Scientist: The target is a DUF1292 domain-containing protein from Cohnella. Its site sets an acidic helix beside strands with exposed backbone groups, so a binder has to make up for the water it displaces from a largely polar surface.

The target sequence is: MKVHIISAKMTHDEETGYVGQIQFEVEQHKQPYEVTIQSDNGRNNWSYALNFGSQSGSEEEIQAVDERLEEDDAFFEQFVIAANNSLKASD

The starting 90-residue minibinder is: SMEREEIRREVEELREYMVRAGVDPNLRRILNIMARAAEEPSEGLRARLDLFFSLIKEEFQREHPPEYYELLERVVRELLAEREEERRRQ

Here is the predicted structure of the unmutated complex.
Amino acid sequence: MKVHIISAKMTHDEETGYVGQIQFEVEQHKQPYEVTIQSDNGRNNWSYALNFGSQSGSEEEIQAVDERLEEDDAFFEQFVIAANNSLKASD
Amino acid sequence: SMEREEIRREVEELREYMVRAGVDPNLRRILNIMARAAEEPSEGLRARLDLFFSLIKEEFQREHPPEYYELLERVVRELLAEREEERRRQ
């Protein structure tokens, strides 16, 4: 599964911790995606919410991405890295 | 259990409302997380449910009848609490 990251940003807030938002495409998928990631400390214990990056999309395709995010740490980590890089740029 | 059956009925009531009202597909994605959490609770699903609810709650509360927001909030709260009960039974 090949990912192309379109944009990423990370924000930090005392109440919500670190929240990253990443827009991306998956090769041969019909629609883009947005994943939101959250961690209290910005290092570990990341959680995520996966959405279509458009109004709608293929449920089969988004389920496949969701499964990969849940099961593959290396796949997930690329989004953390992308969001962290945006935080450095904004500071 | 009867508590789990009640949660399933509440999730289905939310689903029926969201379909009838034409709720945005991205907002409706919380239904999938709720259904999974009701069947197989885990710390990971709880964290994902909590995060997803936090992202949509203001929009849902603003755009939908208060009884459906209260139902949504109650189901989320019940699912987050259910994990603790199962841990104790083990």

Colleague: Every structure and binding effect here is a computed prediction, not an experimental finding.

Scientist: In the binder, loop residue D24 grazes target Q55, while N32 on helix 2 has no steady partner. Does D24T+N32D leave affinity intact?

Colleague: No, predicted affinity drops sharply, and no reliable pose emerges. D32 may be repelled by the acidic helix, but the two mutations cannot be separated.

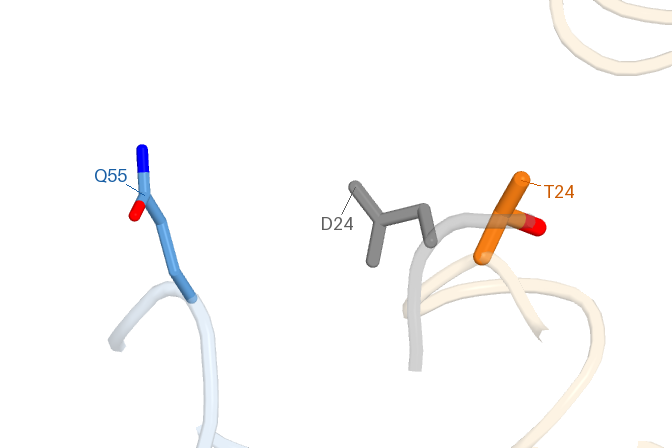
D24T overlaid on the starting pose near target Q55, with the old side chain gray, the new one orange and target residues blue. Dashes in these pictures mark polar contacts in a single prediction; only those that persist from model to model count as bonds in the text.

Scientist: R48, on binder helix 3, packs against and hydrogen-bonds to target Y48, and forms salt bridges with target D66 and E70. Does R48L improve or spoil binding?

Colleague: It badly spoils predicted binding, leaving the placement uncertain. Leucine can pack, but probably fails for lack of charge and hydrogen-bond donors.

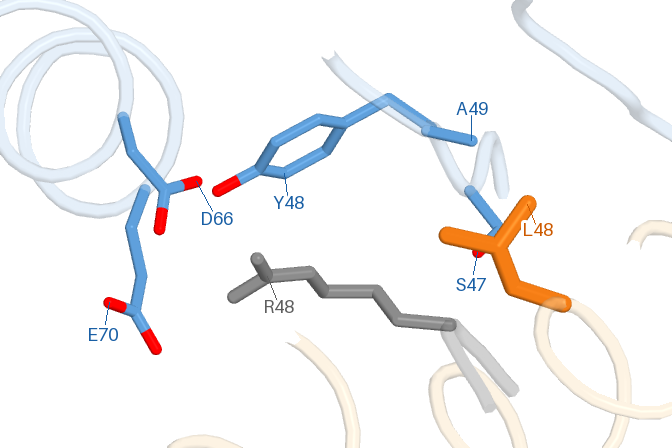
R48L overlaid on the starting pose, with target S47, Y48, A49, D66 and E70.

Scientist: Neither N32 nor R62, on binder helix 3, steadily touches the target. Assume N32D+R62E is introduced. Is binding predicted to drop?

Colleague: Yes, steeply, with no dependable pose. Added negative charge plausibly suits this acidic site poorly, though neither mutation is tested alone.

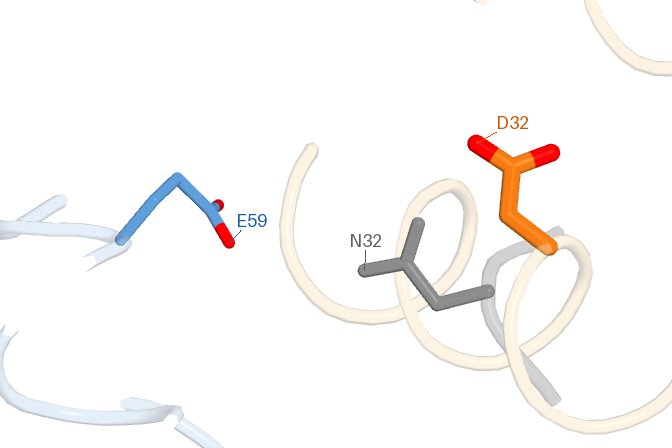
N32D overlaid on the starting pose near target E59.

Scientist: N26, on binder helix 2, rests against target N51 and F52 and hydrogen-bonds to the target backbone at F52 and S54. Might N26S bind more poorly?

Colleague: Yes, much poorer binding is expected, and the pose is unresolved. Serine's short hydroxyl probably cannot span the backbone groups that the amide reaches.

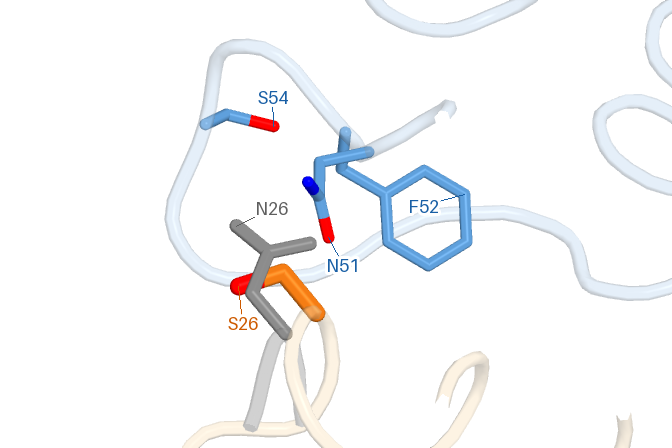
N26S overlaid on the starting pose, with target N51, F52 and S54.

Scientist: Say R48M replaces the arginine engaging target Y48, D66 and E70. Gain, loss, or no real change?

Colleague: A large predicted loss, without a settled pose. Methionine is long and flexible but neutral, suggesting that reach alone is insufficient.

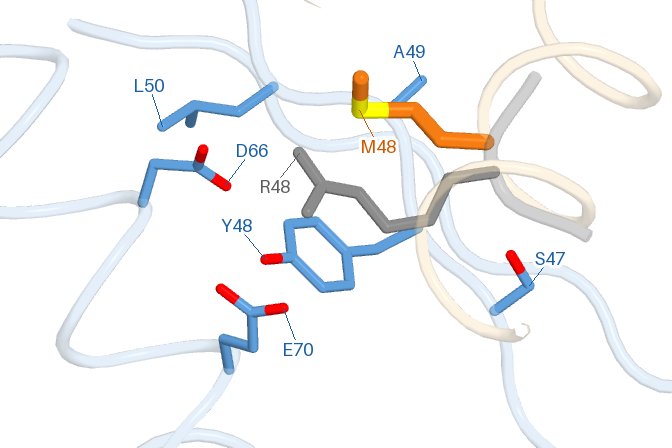
R48M overlaid on the starting pose near target Y48, D66 and E70.

Scientist: In the model, does N32H, replacing that partnerless asparagine, tighten or loosen the complex?

Colleague: It tightens the modelled complex and becomes the incumbent, the design that later mutations build on. H32 brushes target Q63 and D66, and binder R29 gains a salt bridge with D66. Histidine may help indirectly, by positioning that arginine.

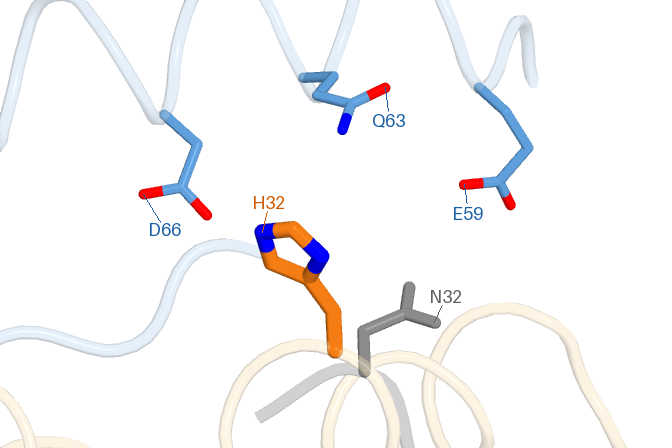
N32H with target E59, Q63 and D66.

Scientist: P66, on binder helix 4, makes no lasting target contact. Does P66G leave affinity intact?

Colleague: No, predicted affinity falls greatly and the docking becomes uncertain. Contacts don't explain this; glycine's flexibility might unsettle the binder's fold.

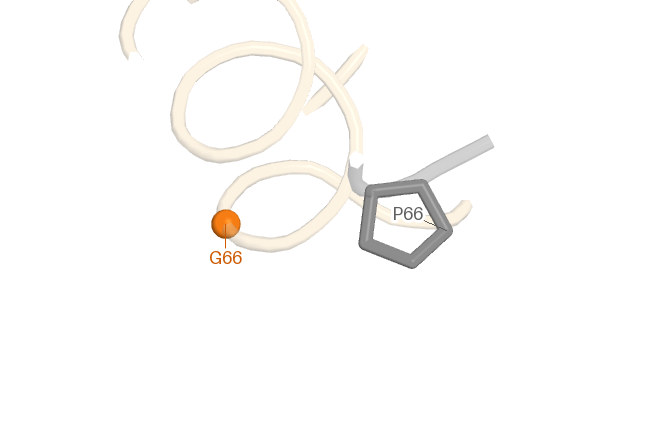
P66G overlaid on the incumbent's pose, with no target residue close enough to draw.

Scientist: With H32 present, binder R48 still engages target Y48, D66 and E70. Does R48M now improve or spoil binding?

Colleague: It again spoils predicted binding severely, with no clear pose. Histidine apparently cannot compensate for the arginine's lost polar contacts.

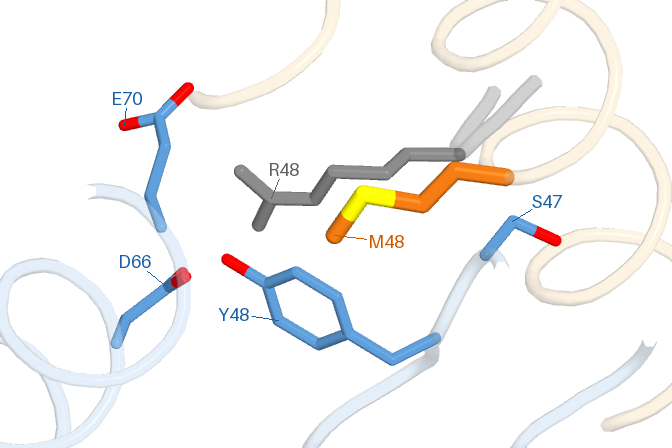
R48M overlaid on the incumbent's pose, with target S47, Y48, D66 and E70.

Scientist: Binder D24 skims target Q55, and L55 on binder helix 3 leans on target T36. Assume D24Q+L55Y is introduced. Is binding predicted to drop?

Colleague: Yes, heavily, and the pose is unreliable. Tyrosine may crowd the strand surface, or losing the aspartate may matter; this trial cannot say which.

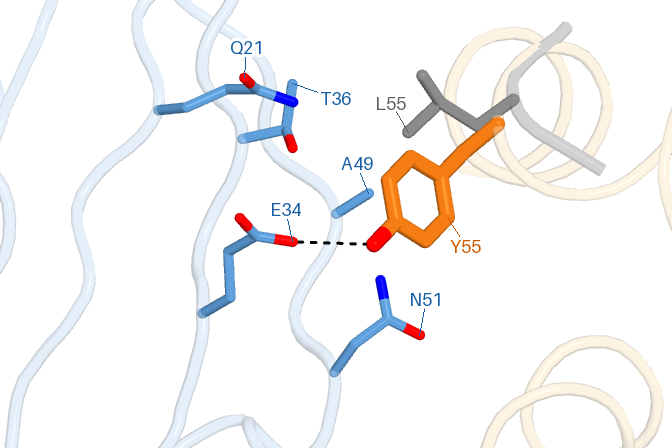
L55Y with target Q21, E34, T36, A49 and N51.

Scientist: R29, on binder helix 2, hydrogen-bonds to the target's L50 backbone, packs against its L50 and I62, and pairs with its D66. Might R29K bind more poorly?

Colleague: Yes, far poorer binding is expected, with no convincing placement. Lysine keeps the charge, so arginine's broad guanidinium group is probably needed to serve backbone and carboxylate together.

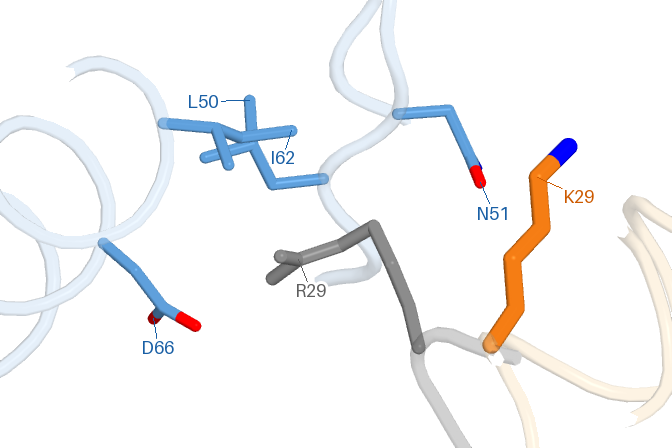
R29K overlaid on the incumbent's pose, with target L50, N51, I62 and D66.

Scientist: Say G22E goes into a binder loop, at a position lacking steady target contact. Gain, loss, or no real change?

Colleague: A predicted gain, and G22E joins the incumbent. E22 finds no steady partner either, so the contacts leave the benefit unexplained.

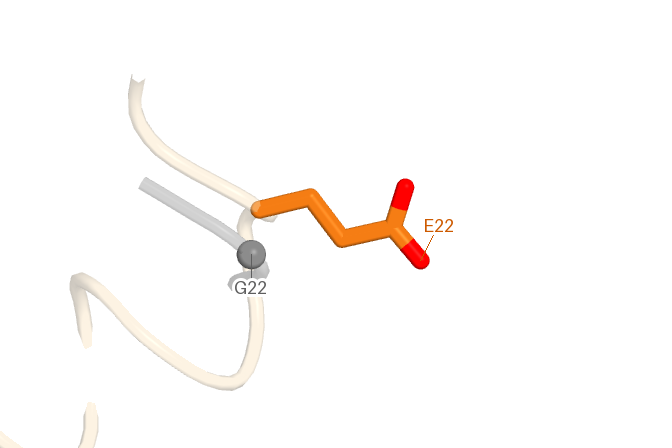
G22E, with no target residue close enough to draw.

Scientist: Binder R29 holds target L50, I62 and D66. Binder R48 holds target Y48, D66 and E70, now with a backbone hydrogen bond to target S47 too. Does R29Y+R48Y tighten or loosen the modelled complex?

Colleague: It loosens it greatly, and the model finds no firm pose. Tyrosines can hydrogen-bond but cannot replace the salt bridges, a likely cause.

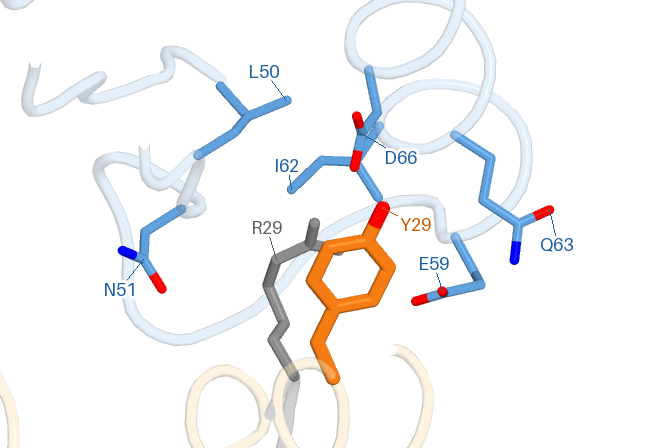
R29Y overlaid on the incumbent's pose near target L50, E59, I62 and D66.

Scientist: Does R29W+R48F, replacing the same arginines between the target's strand and acidic helix, leave affinity intact?

Colleague: No, predicted affinity plunges, with no trustworthy pose. Aromatic bulk seems a poor substitute for charged donors, though each mutation's share is unknown.

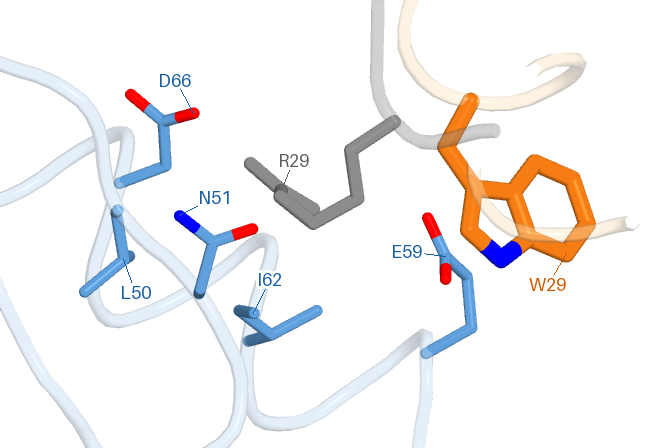
R29W overlaid on the incumbent's pose near target L50, E59, I62 and D66.

Scientist: In this incumbent, does R48L alone, at the position touching target S47, Y48, D66 and E70, improve or spoil binding?

Colleague: It greatly spoils predicted binding here too, leaving the pose undefined. The apparent need for arginine persists despite the mutations carried forward.

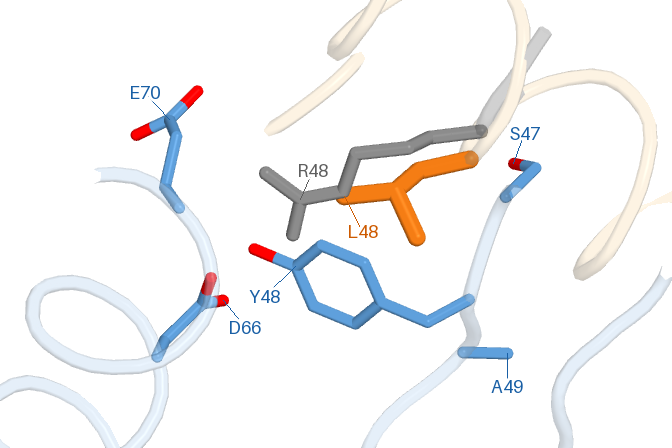
R48L overlaid on the incumbent's pose, with target S47, Y48, A49, D66 and E70.

Scientist: The binder's own F52, on helix 3, lies against target A49 and N51. Assume F52Y is introduced. Is binding predicted to drop?

Colleague: No, it is predicted to rise greatly, and F52Y is kept. Y52 still covers target A49 and adds a hydrogen bond to the target's L50 backbone, so its hydroxyl probably satisfies an exposed strand group.

Nearby, binder R48 gains a hydrogen bond to the target's Y48 backbone, and binder L51 gains packing against target T36. Binder A47 and R48 lose their backbone hydrogen bonds to target S47, and R48 loses its salt bridge with target E70.

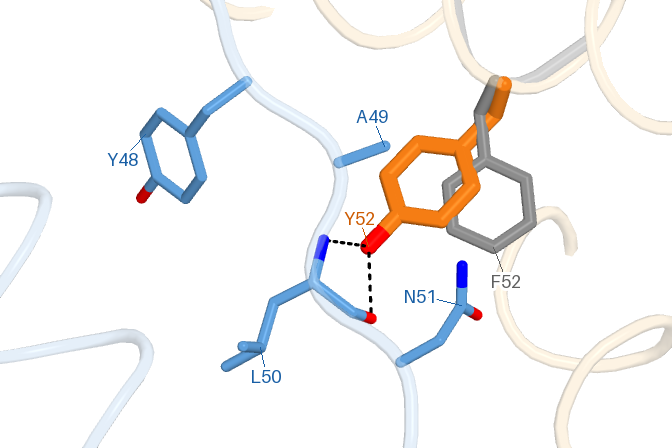
F52Y with target Y48, A49, L50 and N51.

Scientist: R46 and D50, on binder helix 3, have no stable target contacts. Might R46Y+D50E bind more poorly?

Colleague: No, better binding is expected, and both enter the incumbent. Neither new residue steadily touches the target, but binder R48 regains its backbone hydrogen bond to target S47. The pair may adjust how the helix sits; neither earns separate credit.

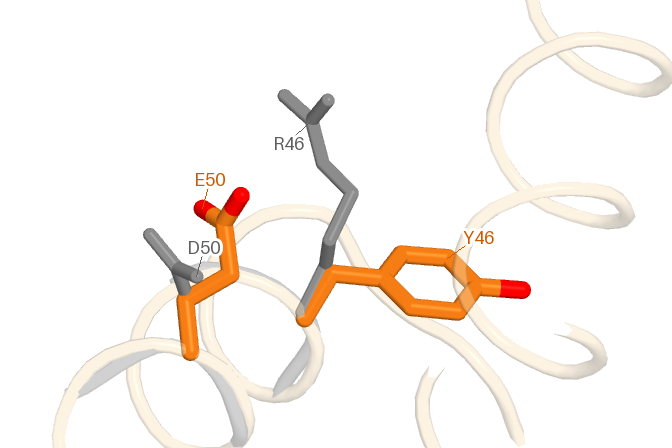
R46Y+D50E, with no target residue close enough to draw.

Scientist: Say L27Y goes into binder helix 2, where the leucine has no regular target partner. Gain, loss, or no real change?

Colleague: A predicted loss. Y27 gains no steady contact, while binder P25 loses its packing against target S56 and binder N26 its hydrogen bond to the target's S54 backbone. The larger ring may displace these neighbours.

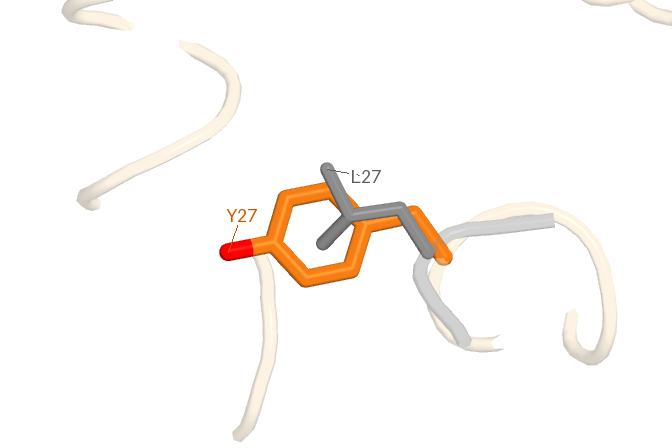
L27Y, with no target residue close enough to draw.

Scientist: L51, on binder helix 3, nestles against target T36, Q38, Y48 and A49. Does L51N tighten or loosen the modelled complex?

Colleague: It loosens it in the model, so leucine stays. The asparagine hydrogen-bonds to target S47 and the target's T36 backbone, while binder R48 loses its backbone bond to S47. The new bonds probably fail to repay the lost packing and the cost of burying an amide.

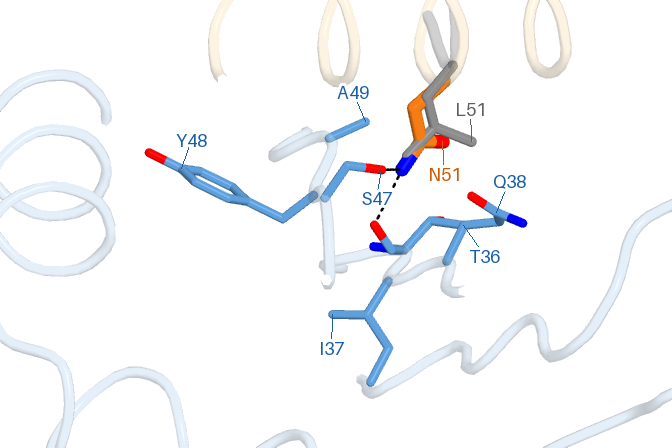
L51N with target T36, I37, Q38, S47, Y48 and A49.

Scientist: Which design is best overall?

Colleague: The one carrying G22E+N32H+R46Y+D50E+F52Y, predicted to bind far better than the start, with a confidently modelled interface.

Its sequence is: SMEREEIRREVEELREYMVRAEVDPNLRRILHIMARAAEEPSEGLYARLELYFSLIKEEFQREHPPEYYELLERVVRELLAEREEERRRQ

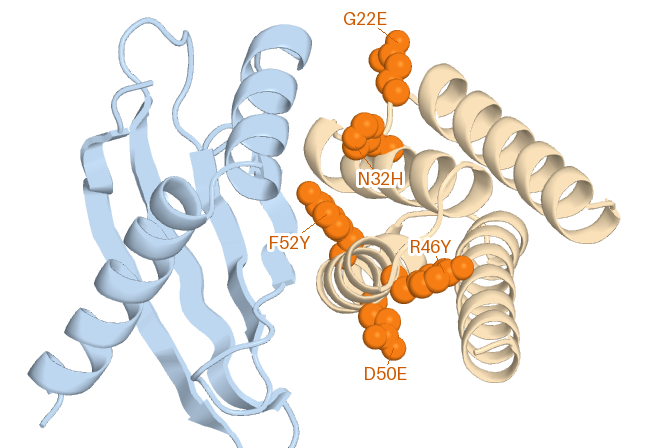
The final complex, with the target pale blue, the binder pale orange and side chains that differ from the start as orange spheres.

Scientist: What does this target want from a binder?

Colleague: The predictions favor arginines at binder positions 29 and 48, each linking the target's strand backbone to its D66. They also favor asparagine at 26 and tyrosine at 52 for hydrogen bonds to the target backbone, and leucine at 51 for packing. Binder P25 and L55 add packing, and binder R36 pairs with target E70, though none is tested alone. At or beyond the rim, binder H32, E22 and the Y46 and E50 pair appear to help indirectly.

The predictions disfavor hydrophobic or aromatic replacements for the two central arginines, and even lysine at 29. They also disfavor serine at 26, tyrosine at 27, asparagine at 51, glycine at 66, and the combinations that put aspartate at 32 or replace D24.